Target, a thioredoxin family protein from Alphaproteobacteria: MNLATFFLSSTRLAALCAAVFITCWPALSRAADIELVMFERPFCEWCEAWNEEVGDAYAITQEGKFAPLRRVQLNDAHPADLKDIRWPRFTPTFVMMVDGEEVGRIRGYPGEEFFWGLLGELIEKARAEQ

Starting nanobody (VHH), numbered sequentially along the chain: QGQLVESGGGLVQPGGSLRLSCADAGDIERYFVMAWYRQAPGKERELVARITSAGSTHYADFVKGRFTISRDNAKSTLYLQMNSLKPEDTAMYYCARPDPEDGSITYWGQGTRVTVSA

All structures and binding outcomes here were predicted by computer, and none was measured.

## Trial 1: A35->N

With A35->N in CDR1, the binder was predicted to underperform the starting design. The alanine's methyl group had rested against the ring of target F114, whereas the variant could not be placed reliably on the target. A larger, polar amide probably suited that aromatic contact poorly, and the start remained the working design.

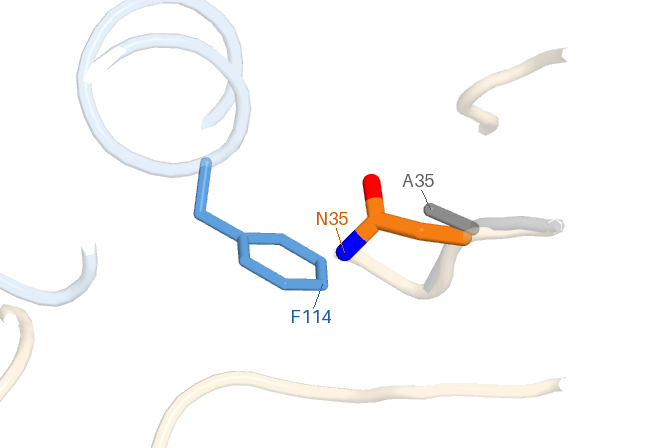
A35->N overlaid on the earlier pose near target F114, with the old side chain gray, the new one orange and the target blue. The close-ups each come from a single predicted structure, whose polar contacts are dashed; only those that persist from model to model count as bonds in the text.

## Trial 2: P98->I

Versus the working design, the P98->I variant was predicted to be the weaker binder. In CDR3, P98 had lain against target P110 and F114; the isoleucine's contacts were uncertain. Both residues are nonpolar, so proline's compact shape or its restraint on the loop backbone may have been what mattered. Proline was kept.

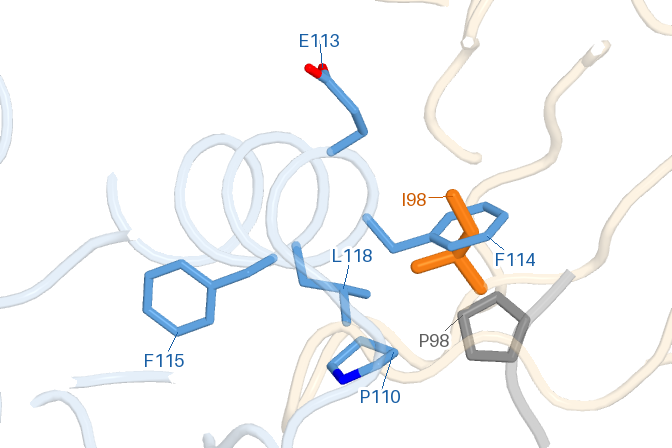
P98->I overlaid on the earlier pose, with target P110, F114 and L118.

## Trial 3: R97->Y

R97->Y was assessed, and the modelled binder underperformed the working design. This CDR3 arginine had only grazed target F114, and no dependable binding geometry emerged with tyrosine. So slight a contact did not explain the loss. R97 stayed.

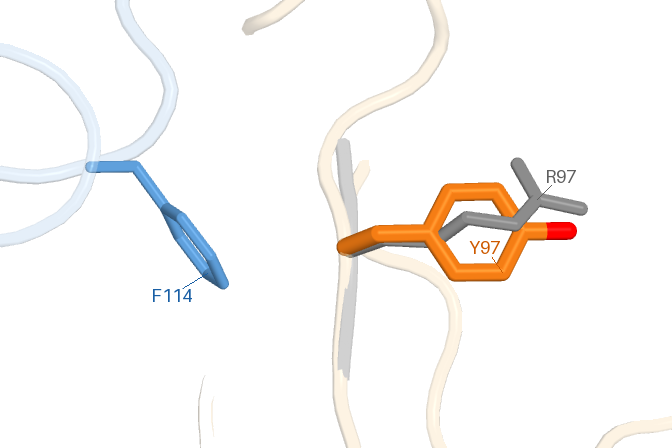
R97->Y superimposed on the earlier pose beside target F114.

## Trial 4: G103->P

With G103->P in place, the binder was expected to fall short of the working design, so glycine stayed. The backbone of G103, in CDR3, had formed a hydrogen bond with the backbone of target R107. The variant's placement was unresolved. Proline lacks an amide hydrogen and restricts backbone angles, either of which could have upset that pairing.

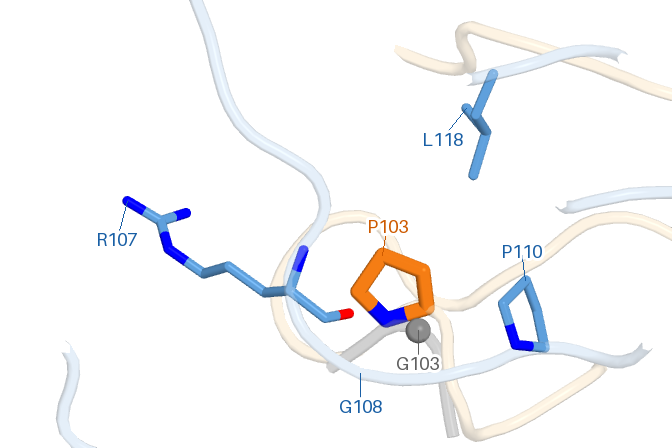
G103->P laid onto the earlier pose, with target R107, G108, P110 and L118.

## Trial 5: R97->Q

Against the working design, the R97->Q variant was computed to be the weaker binder and was dropped. The arginine's glancing contact with target F114 again offered little explanation, and the glutamine variant gave no trustworthy complex. Since both an aromatic and a neutral polar replacement lost ground, the arginine may have contributed through its charge or by supporting CDR3.

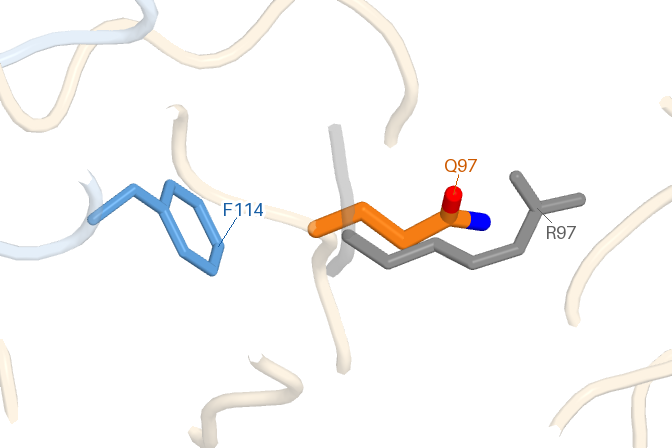
R97->Q overlaid on the earlier pose near target F114.

## Trial 6: V33->Y

When V33->Y was assessed, the binder underperformed the working design in the prediction. V33, in CDR1, had nestled against target F114 and L118. Where the tyrosine would sit was unclear, but its much larger ring plausibly crowded a hydrophobic contact that valine already filled. Valine was retained.

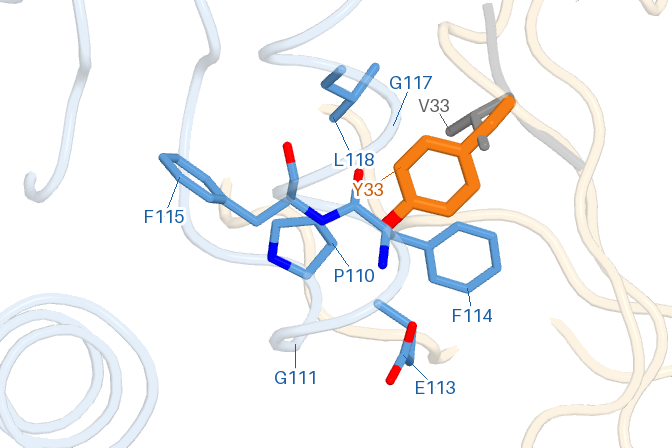
V33->Y superimposed on the earlier pose, with target residues including F114, G117 and L118.

## Trial 7: R50->Y

With R50->Y in CDR2, the modelled binder appeared to underperform the working design. R50 had held target E113 through both a salt bridge and a hydrogen bond to its backbone. The variant had no well-defined position on the target and was set aside. Tyrosine can donate a hydrogen bond but carries no positive charge, so losing the ion pair was a likely cause.

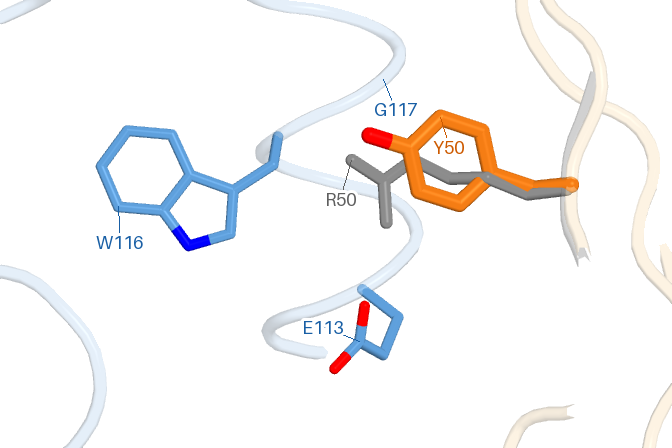
R50->Y laid onto the earlier pose, with target E113, W116 and G117.

## Trial 8: S104->L

Versus the working design, the S104->L variant was predicted to bind more weakly. The small CDR3 serine had sat against target W46, while the leucine could not be located with confidence. A leucine beside a tryptophan is often favorable, but here there may have been too little room. Serine stayed.

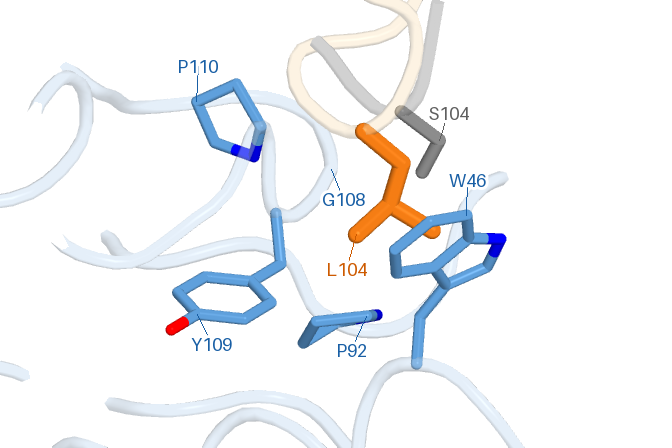
S104->L overlaid on the earlier pose, with target W46, Y109 and P110.

## Trial 9: G103->V

G103->V was assessed, and the binder was predicted to outperform the working design by a wide margin. Valine preserved glycine's backbone hydrogen bond to target R107 and added side-chain contacts with target G108, Y109, P110 and L118.

It probably filled space that glycine had left empty while retaining the backbone amide hydrogen that proline lacked. The binder also shifted on the target, so the gain may not have been entirely local. This variant became the working design.

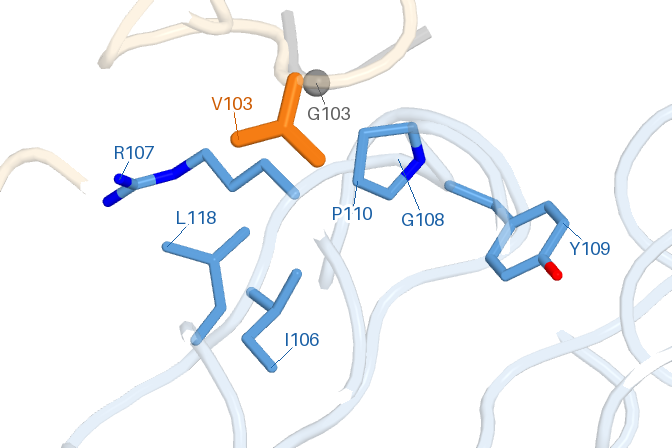
G103->V with target R107, G108, Y109, P110 and L118.

## Trial 10: E101->L

With E101->L in place, the binder was predicted to fall far below the new working design. There, E101 of CDR3 only brushed target F90 and R107, although it had formed a salt bridge with that arginine in the starting design. The leucine variant yielded no reliable arrangement. Lost charge attraction may have contributed, but the light contacts alone did not account for so large a drop. Glutamate was kept.

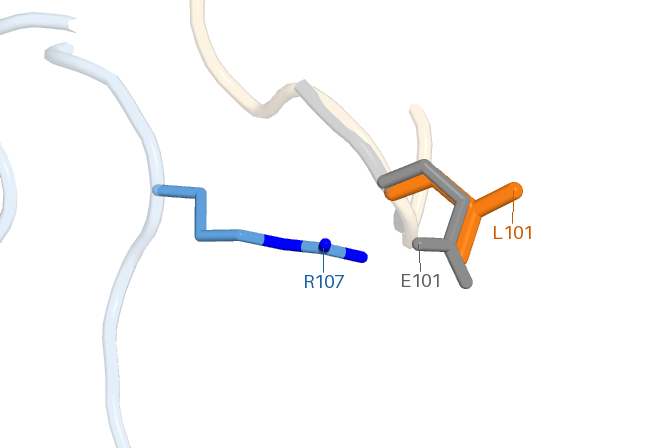
E101->L beside target R107.

## Trial 11: S104->I

Compared with the working design, the S104->I variant was computed to be a much weaker binder and was discarded. Binder S104 had still been lying against target W46, and the isoleucine's contacts could not be established. Together with the leucine result, this suggested that the site favored a small or polar side chain over a bulky aliphatic one.

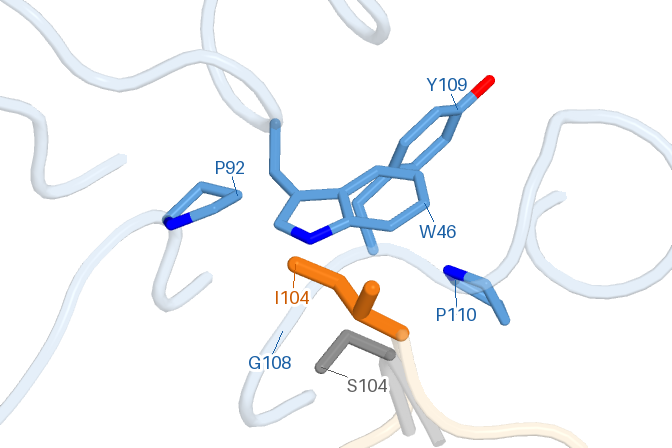
S104->I superimposed on the earlier pose, with target W46, Y109 and P110.

## Trial 12: R50->Y

R50->Y was assessed again, now alongside V103, and the modelled binder greatly underperformed the working design. The arginine had retained its salt bridge and hydrogen bond to target E113 and also lay against target G117. Tyrosine once more left the complex poorly defined. A loss in both backgrounds supported a role for the charge pair, and R50 stayed.

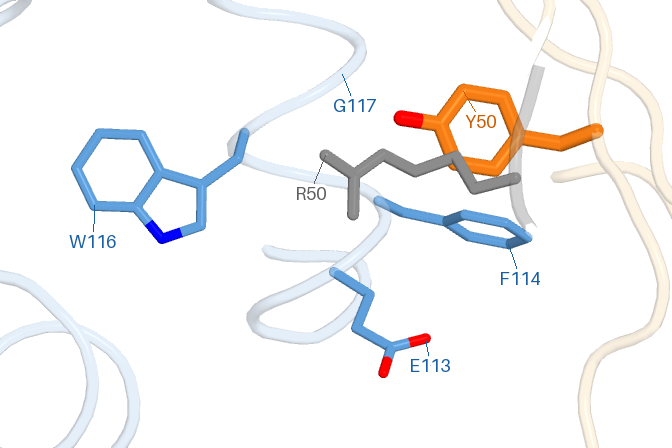
R50->Y with target E113, F114, W116 and G117.

## Trial 13: A54->S

With A54->S in CDR2, the binder was predicted to outbind the working design. Alanine had hydrogen-bonded to target E121 through its backbone, and serine bonded to the same glutamate. Its hydroxyl probably gave the carboxylate a better-placed partner while adding little bulk. The substitution joined V103 in the working design.

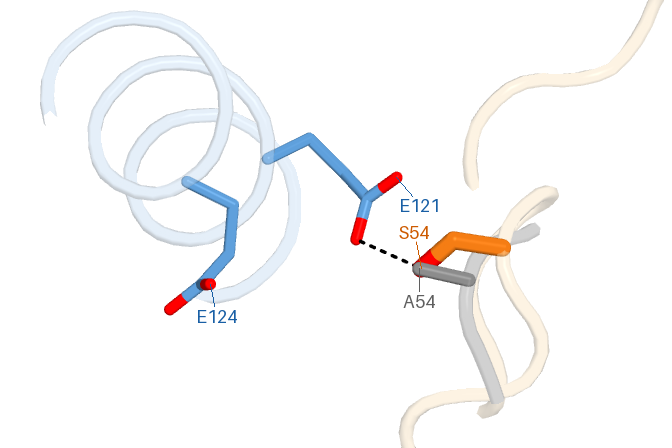
A54->S with target E121 and E124.

## Trial 14: P98->N

Versus the working design, the P98->N variant was expected to be by far the weaker binder. Proline had still been in contact with target P110 and F114, whereas no convincing fit was found with asparagine. The polar, more flexible residue likely gave up both nonpolar contact and loop restraint. As isoleucine had also lost ground, the proline ring itself seemed important, and it was retained.

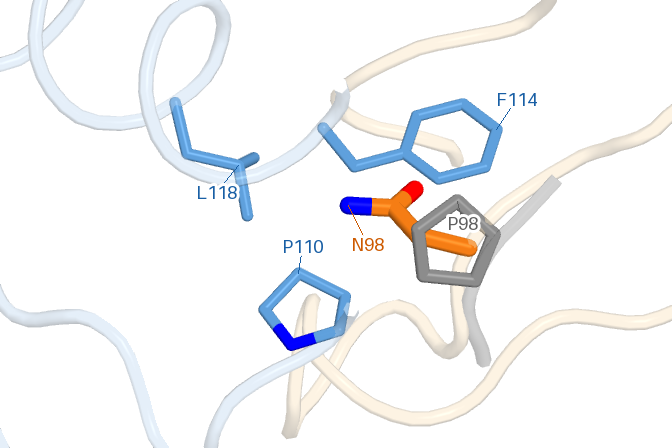
P98->N laid onto the earlier pose, with target P110, F114 and L118.

## Trial 15: F32->L

When F32->L was assessed, the binder outperformed the working design in the prediction. This CDR1 position leaned against target L118 both before and after, so the contacts did not reveal the reason. The smaller aliphatic side chain may simply have fitted that leucine more comfortably than a rigid ring. L32 was carried forward.

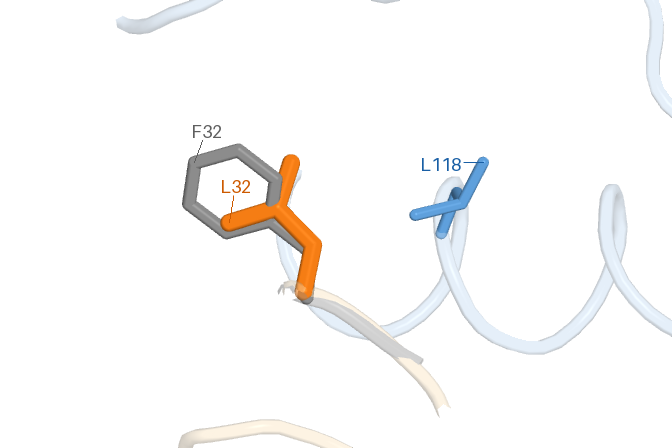
F32->L beside target L118.

## Trial 16: T106->V

With T106->V in CDR3, the modelled binder appeared to outbind the working design. Threonine had only skimmed target P110 and F114, while valine settled against P110. The two side chains have nearly the same shape, so exchanging a hydroxyl for a methyl group probably made a better match to the nonpolar proline ring. V106 entered the working design.

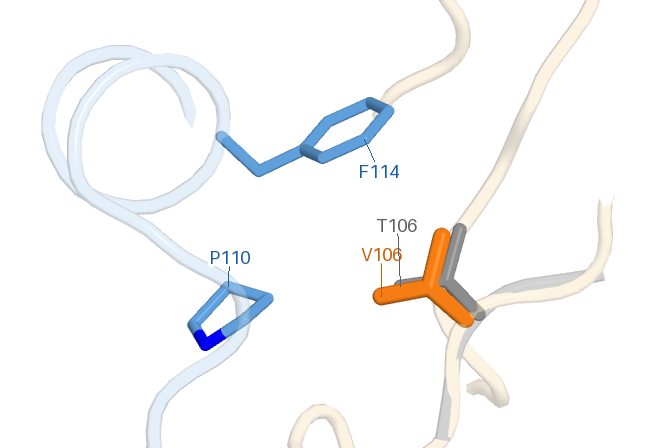
T106->V with target P110 and F114.

## Trial 17: A96->V

Against the working design, the A96->V variant was predicted to be about an equally good binder. At the base of CDR3, alanine and valine each made contact with target F114. The extra bulk seemed to be tolerated without a clear benefit, and alanine was kept.

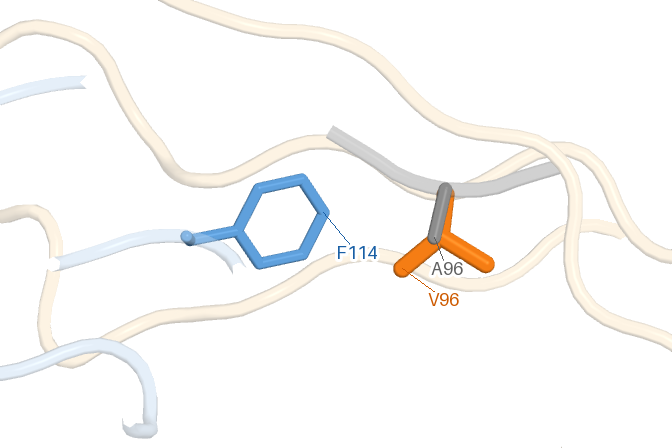
A96->V beside target F114.

## The final design and the target's preferences

The best design combined F32->L, A54->S, G103->V and T106->V. It was predicted to bind far better than the start, and its interface was modelled with confidence.

Final sequence: QGQLVESGGGLVQPGGSLRLSCADAGDIERYLVMAWYRQAPGKERELVARITSSGSTHYADFVKGRFTISRDNAKSTLYLQMNSLKPEDTAMYYCARPDPEDVSIVYWGQGTRVTVSA

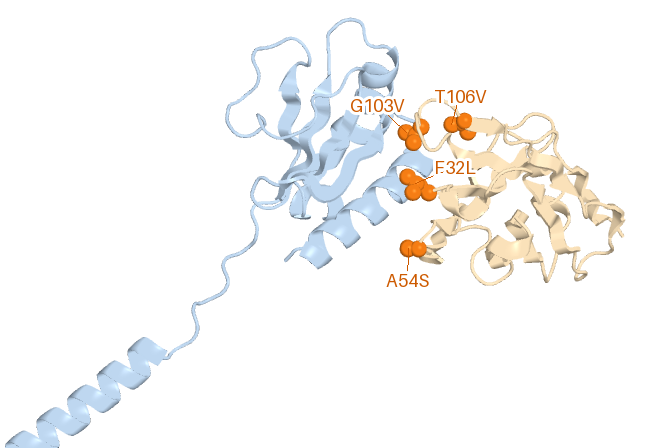
The whole final complex, with the target pale blue, the binder pale orange and the side chains that differ from the start as orange spheres.

The predictions favored compact nonpolar side chains against the target's hydrophobic patch of P110, F114 and L118. Binder L32, V33, A35, A96, P98, V103 and V106 covered this patch, joined by the framework aromatic Y37. The largest gain came from valine at binder position 103, which added nonpolar contact while preserving the backbone pairing with target R107.

Around that patch, the predictions favored complementary charges and small hydrogen-bonding residues. Binder R50 paired with target E113, which framework L47 also touched, and binder E101 formed a salt bridge with target R107 in the final complex. Binder T52 and S54 hydrogen-bonded to target E121, while binder S104 lay against target W46 and bonded to the backbone of target Y109. Binder Y37, L47 and T52 were never varied, so their roles rested on modelled contacts alone.

The binder changes that the predictions disfavored were a large ring at 33, a polar amide at 35, proline at 103, bulky aliphatic residues at 104, and every replacement tried for R50, R97, P98 or E101. Overall, they favored added hydrophobic contact where there seemed to be room for it and where the backbone pairing and charged residues were preserved.